Interviewer: The target is a Xanthomonadaceae protein containing a resolvase/invertase-type catalytic domain. Its site is mostly helical, with a short stretch of strand.

Target sequence: MISLPPDTHLVFEDRPGYLYARVSGPRDNRDISIAYWTLVAEQVRLRQARKLMVVEALGEREGDYEVPFMVDALIEMGLDKIQVAFVVNRIDILGAMEHGEILALERGANGRVFDNASVAERWLRHGGS

Starting minibinder: MKTEKEQENEMLLADMKVTIVQIENNSVELEKAIAQVEKDSLIPSDPQAIELKRLIRRIQKGQDNLVYLVIDMQQ

Co-folded model of the target and the binder:
Amino acid sequence: MISLPPDTHLVFEDRPGYLYARVSGPRDNRDISIAYWTLVAEQVRLRQARKLMVVEALGEREGDYEVPFMVDALIEMGLDKIQVAFVVNRIDILGAMEHGEILALERGANGRVFDNASVAERWLRHGGS
Amino acid sequence: MKTEKEQENEMLLADMKVTIVQIENNSVELEKAIAQVEKDSLIPSDPQAIELKRLIRRIQKGQDNLVYLVIDMQQ
């Protein structure tokens, strides 16, 4: 059973040309990350989405980011098969997320990290295959 | 015939197209630089190589966005 803590919220919108997901809440940890990405991947599959924007608005990370592990997990979920824009609102995590972008690219994934949703949307419209 | 305004717009569009080509050329050069950093790395997890790749990728994403913005302004 995959569930989020009561104070962590995940919402979806069908936008022109891509699926939009926003996760928000006061904390971030490995379990929250796995849970929300799993729920996102389920909606990608159910909606047959080819392009995805995920906006993360979580609090400080409890524990290590475990970047290589998370990249492996996202690939296992099938998210390497579509264009993914990952938008973070915290500058302090941007470098770590960009490290994950490099690792994902090395595995042939089409994902990019952004700190601005408008820039990410523009990439989803013009970038990619 | 109107059209000093239309001539100004045509000149701006021409300048924008030249700028787009220059940005695309810069993006190609950045991809070559990323590939060279990958070849020069002695170990896969070298922190300095990873940091350089990250910064180059960040620059490339910014240049891509400028190209896309110019394309949007043409429409």

How do we compare designs?

Designer: Each is built from the best so far, the reference, and judged against it. All structures and outcomes are computed predictions, not assay results. Residues we mention from 94 upward are the target's; lower numbers are the binder's.

Interviewer: On the binder's second helix, N65 touches target V119 and hydrogen-bonds to R122, Y68 lies against R122, W123 and H126, and I71 meets H126. Is binding impaired by N65->T, Y68->L and I71->T?

Designer: Yes, severely, in the prediction. No reliable bound arrangement emerges. Losing the broad aromatic ring may matter, but three substitutions came together.

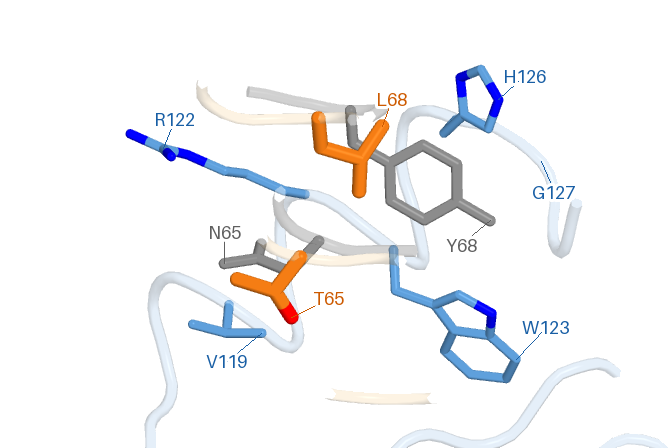
Y68->L and N65->T near target V119, R122, W123 and H126, with old side chains gray, new ones orange and target residues blue. Only one of the repeated predictions is pictured each time, with dashes for its possible hydrogen bonds; the text counts only contacts that most of the models share.

Interviewer: At two of those same positions, is the N65->L, Y68->D variant going to bind worse?

Designer: Yes, it's predicted to be worse. L65 keeps V119 but loses the hydrogen bond, D68 reaches only H126, and R57 loses its salt bridge to target E101. Aspartate probably covers too little of tyrosine's patch.

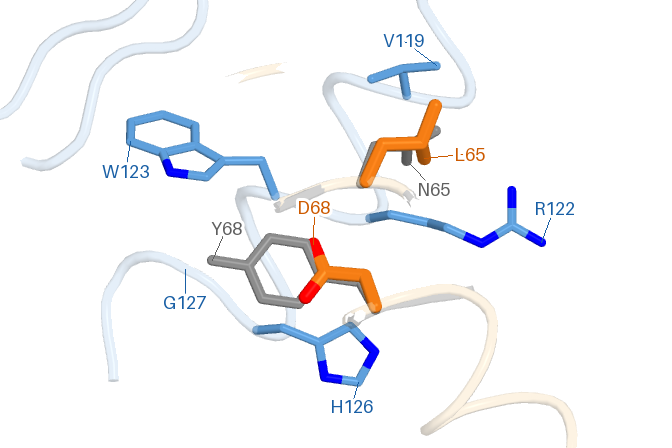
Y68->D and N65->L near target V119, R122, W123 and H126.

Interviewer: L69 touches target R122, while D72 pairs with R122 and R125 and hydrogen-bonds to H126. Say what L69->I and D72->E do to the interaction.

Designer: Nothing notable; the modelled interaction holds, and the reference stays. Both retain R122, and E72 keeps the hydrogen bond but loses R125. Preserving hydrophobicity and charge, respectively, seems sufficient.

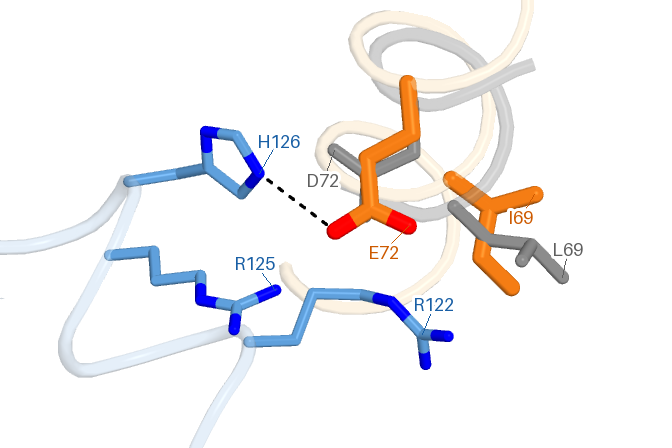
D72->E and L69->I beside target R122, R125 and H126.

Interviewer: K61 bridges to target E98 and E101, touches R112 and hydrogen-bonds to V113's backbone. Does K61->V, with Y68->R at the W123 patch, leave affinity intact?

Designer: No, predicted affinity drops sharply, with no dependable placement. Valine lacks lysine's reach and charge, though losing tyrosine may also contribute.

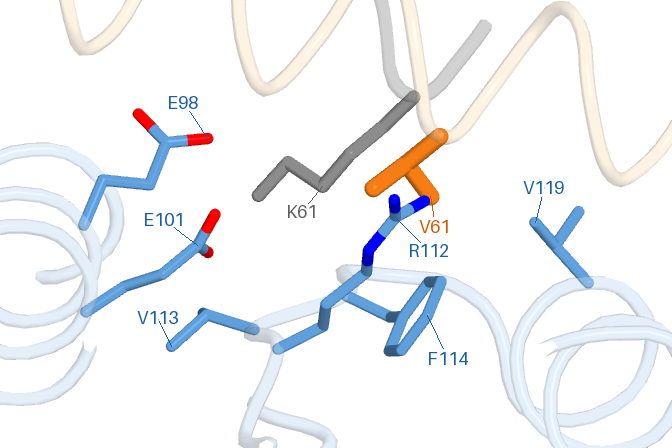
K61->V overlaid on the earlier pose, near target E98, E101, R112 and V113.

Interviewer: R58 pairs with target E98. So if I introduce R58->A, plus Y68->T and D72->L opposite R122 and H126, does binding go down?

Designer: Yes, computed binding drops steeply, and the complex is uncertain. Removing salt bridges and aromatic packing together plausibly weakens two parts of the interface.

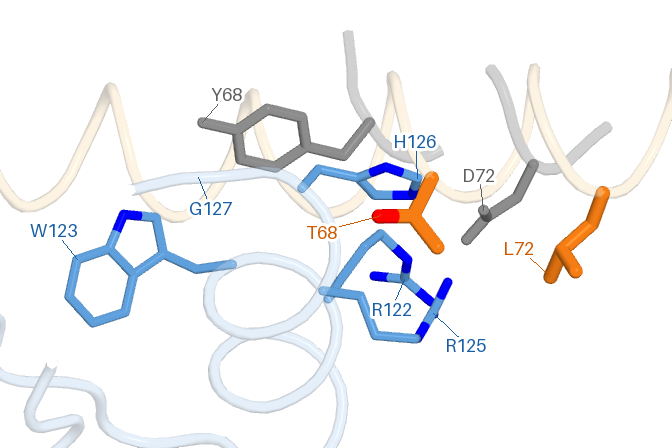
Y68->T and D72->L overlaid on the earlier pose, near target R122, W123, R125 and H126.

Interviewer: Loop residue L42 has no stable target contact, and N65 meets V119 and R122. Is the L42->G, N65->H variant worse at binding than the reference?

Designer: No, it's predicted to be better, and becomes the reference. H65 rests against V119 and R122, while G42 stays out of contact. Ring packing or a more flexible loop could be responsible.

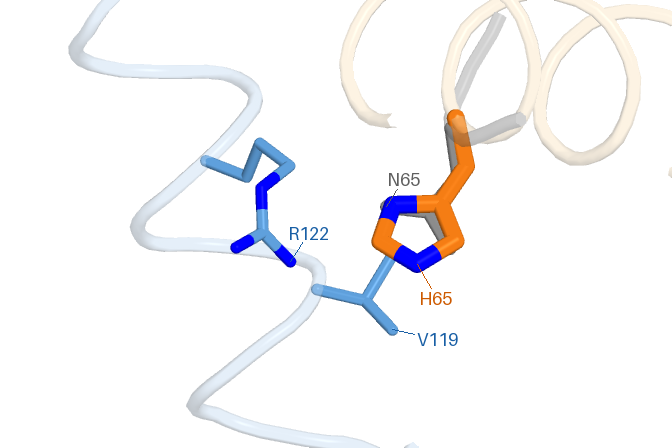
N65->H beside target V119 and R122.

Interviewer: I50 touches target H99, and D72 pairs with two arginines. Is binding impaired by I50->V and D72->N?

Designer: Yes, predicted binding is greatly impaired, without a trustworthy pose. Asparagine keeps aspartate's size but not its charge, suggesting the salt bridges matter, although the smaller valine could hurt too.

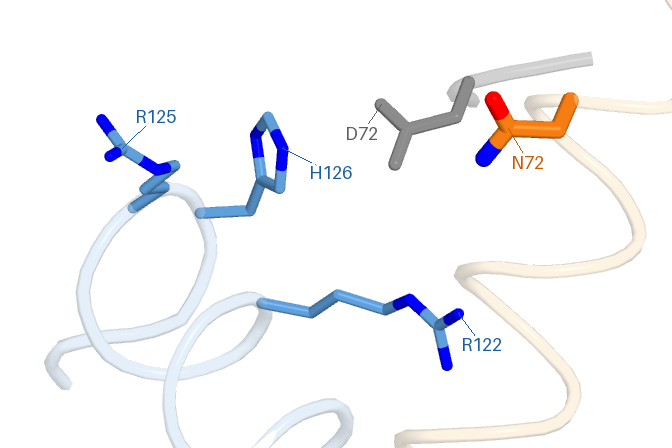
D72->N beside target R122, R125 and H126.

Interviewer: D15, on the first helix, makes no lasting contact. R57 pairs with target E101, touches I102 and L105, and sits near the similarly charged R112. Will the D15->E, R57->L variant bind worse?

Designer: No, about equally in the prediction, so neither is kept. E15 remains unengaged, and L57 packs against E101 and L105. Relief from repulsion may offset the lost salt bridge.

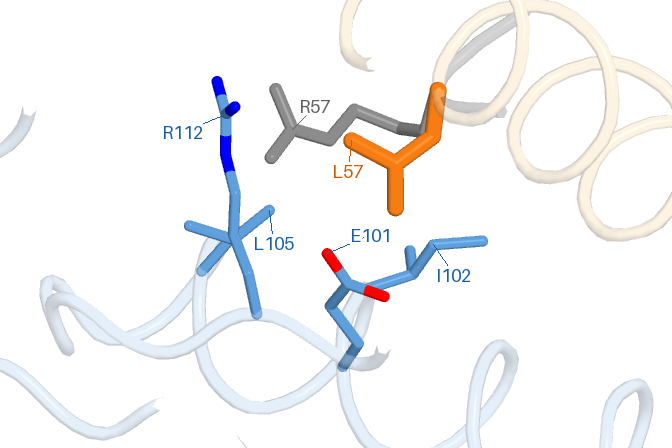
R57->L among target E101, I102, L105 and R112.

Interviewer: K53 rests on target I102, and L69 on R122. What do K53->Y and L69->E do to the interaction?

Designer: They loosen the modelled interaction considerably, leaving no clear binding mode. Tyrosine may fit poorly, or glutamate may sacrifice leucine's packing.

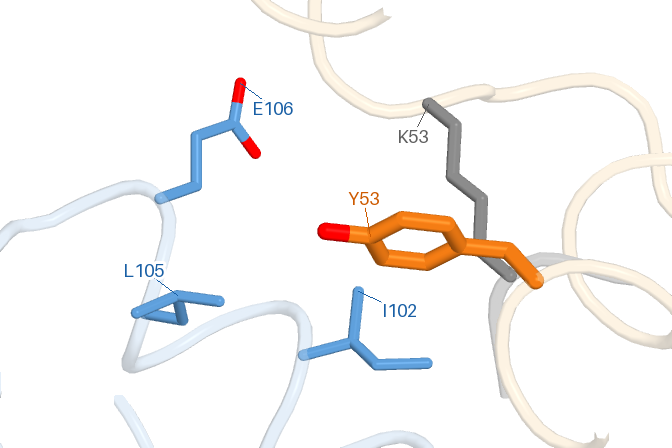
K53->Y near target I102, L105 and E106.

Interviewer: Do K53->Q, R58->E and L69->F, at the contacts with target I102, E98 and R122 respectively, leave affinity intact?

Designer: No, expected affinity falls a long way, and the contacts are unresolved. Repulsion between E58 and target E98 is one plausible cause.

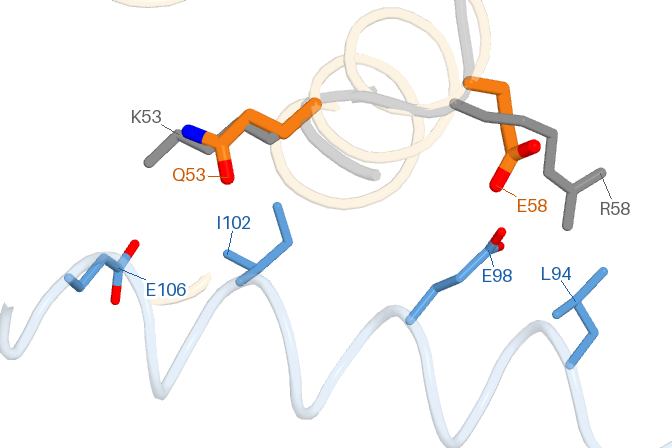
K53->Q and R58->E overlaid on the earlier pose, near target E98, I102 and E106.

Interviewer: I71 and D72 both meet target H126. If I introduce I71->L and D72->I, does binding go down?

Designer: Yes, predicted binding drops heavily, with no convincing complex. Isoleucine cannot form aspartate's salt bridges or hydrogen bond, which probably contributes.

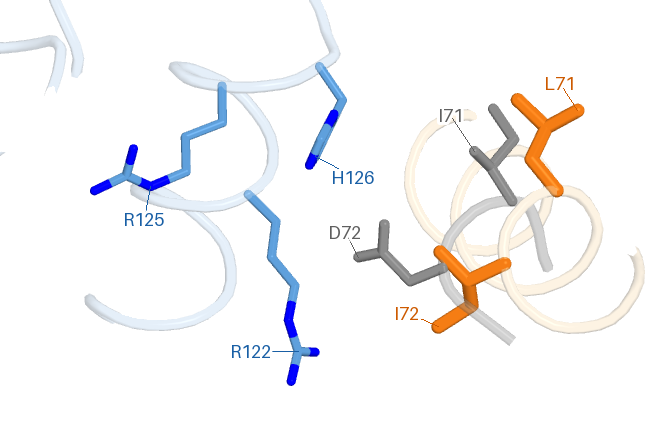
D72->I and I71->L beside target R122, R125 and H126.

Interviewer: R57 and K61 both pair with target E101. Is the R57->H, K61->N variant worse than the reference?

Designer: Yes, far worse by prediction, and its placement is unreliable. Shorter, largely neutral side chains likely leave that acid without a partner.

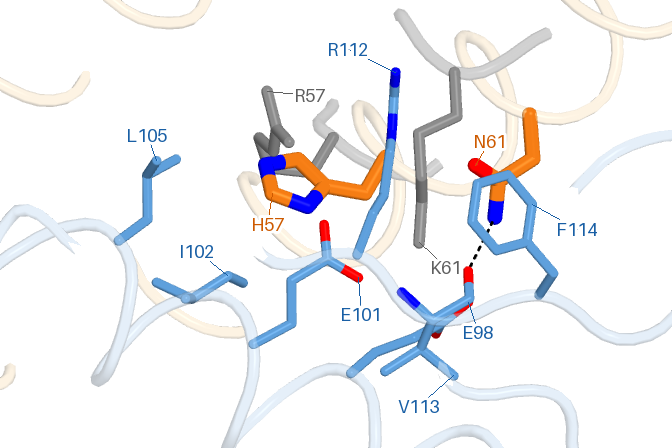
K61->N and R57->H near target E98, E101, L105 and R112.

Interviewer: Q48 has no regular contact, H65 touches target V119 and R122, and I71 touches H126. Is binding impaired by Q48->E, H65->F and I71->K?

Designer: Yes, computed binding is badly impaired. Phenylalanine might be too bulky here, but there are no reliable contacts to explain the loss.

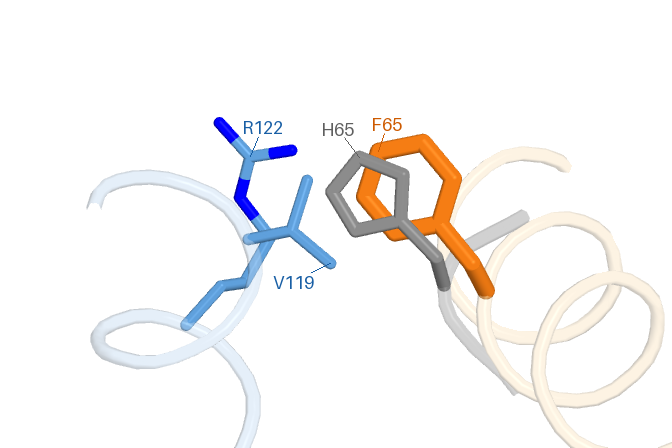
H65->F beside target V119 and R122.

Interviewer: R58 and K61 share target E98, while I71 meets H126. Is a design with R58->L, K61->E and I71->L going to bind worse?

Designer: Yes, it's expected to bind much worse, with no settled pose. Removing two positive charges and adding a negative one probably turns attraction into repulsion.

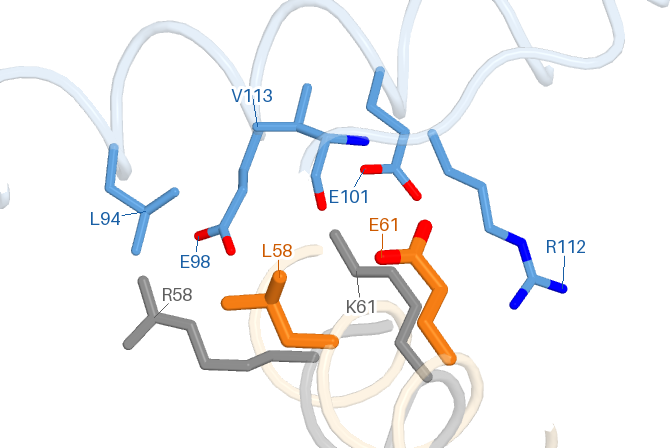
K61->E and R58->L overlaid on the earlier pose, near target E98, E101 and R112.

Interviewer: K53 touches target I102, and D64 pairs with R112. Say what K53->Y and D64->N do.

Designer: They greatly loosen the predicted interaction, leaving its geometry uncertain. The lost charge may matter, but both designs containing Y53 fare poorly, so the cause stays open.

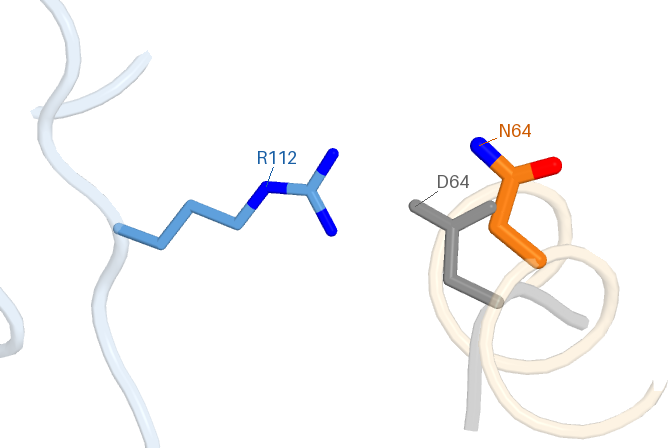
D64->N overlaid on the earlier pose, beside target R112.

Interviewer: D15 and second-helix D46 lack persistent contacts, and H65 lies against target V119 and R122. Do D15->E, D46->E and H65->N leave affinity unchanged?

Designer: No, predicted affinity increases greatly, making this the reference. E15 forms a salt bridge with R122, N65 touches V119, and E46 stays unengaged. R58 gains packing against E98, while K61 loses its bridge there. Glutamate's longer reach may recruit the first helix, yet D15->E brought neither contact nor gain alongside R57->L, so it can't take sole credit.

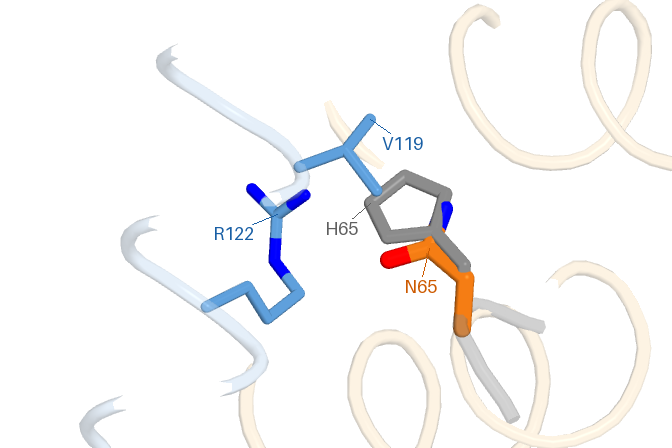
H65->N beside target V119 and R122.

Interviewer: Helical residues M16 and Q60 make no stable contact, and I71 touches target H126. If I introduce M16->A, Q60->E and I71->K, does binding go down?

Designer: No, modelled binding holds steady, and the reference stays. Of the three, only K71 contacts the target, at H126. Its carbon chain probably stands in for isoleucine.

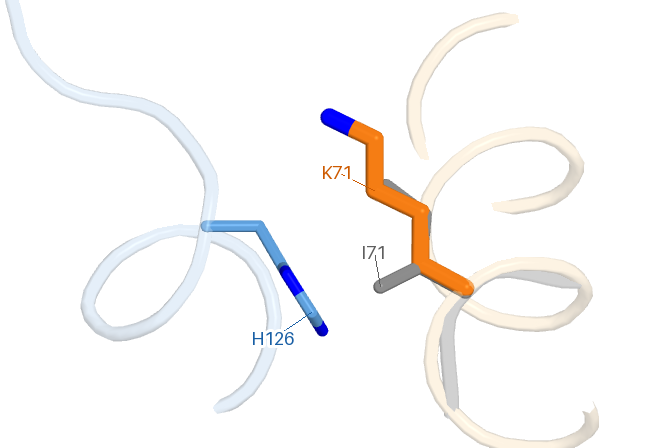
I71->K beside target H126.

Interviewer: First-helix E4 has no lasting contact. Is E4->P, with I71->K at the H126 contact, worse than the reference?

Designer: No, they're comparable in the prediction, and neither substitution is kept. P4 stays unengaged and K71 again meets H126, suggesting this position tolerates lysine.

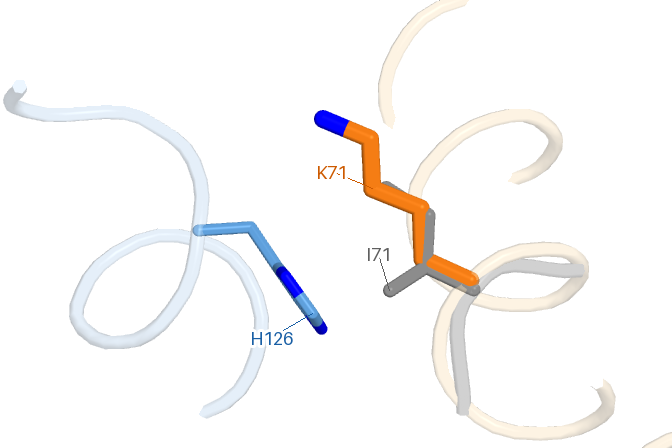
I71->K next to target H126.

Interviewer: Which design is best overall?

Designer: The one carrying D15->E, L42->G and D46->E, with N65 restored. It is predicted to bind far better than the start, with a confidently modelled interface.

Its sequence: MKTEKEQENEMLLAEMKVTIVQIENNSVELEKAIAQVEKDSGIPSEPQAIELKRLIRRIQKGQDNLVYLVIDMQQ

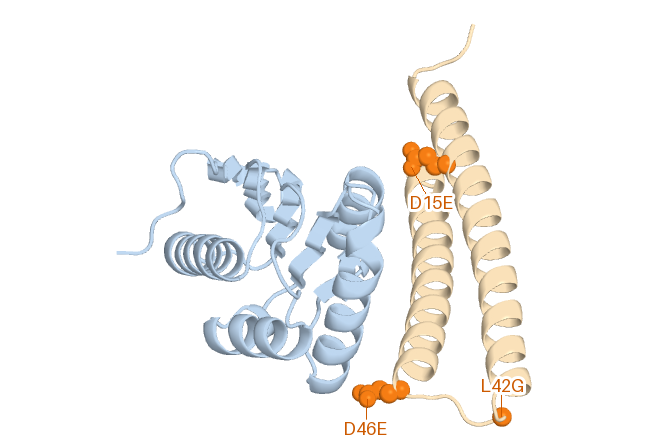
The final complex, with the target pale blue, the binder pale orange and side chains that differ from the start as orange spheres.

Interviewer: What does this target want from a binder?

Designer: The predictions favor a helix with complementary charges, though no substitution was tested alone. Positive K53, R54, R57, R58 and K61 face target E98, E101 and E106. Negative D64 meets target R112, while an acid at 72, joined by E15 from the first helix, meets R122. Aromatic Y68 covers the patch around target W123, supported by hydrophobic packing from I50 and leucine or isoleucine at 69. Asparagine or histidine suits 65, and leucine at 57 and lysine at 71 appear tolerated.

They disfavor designs that replace Y68 or K53, neutralize 64 or 72, or remove or reverse the positive charge at 58 or 61.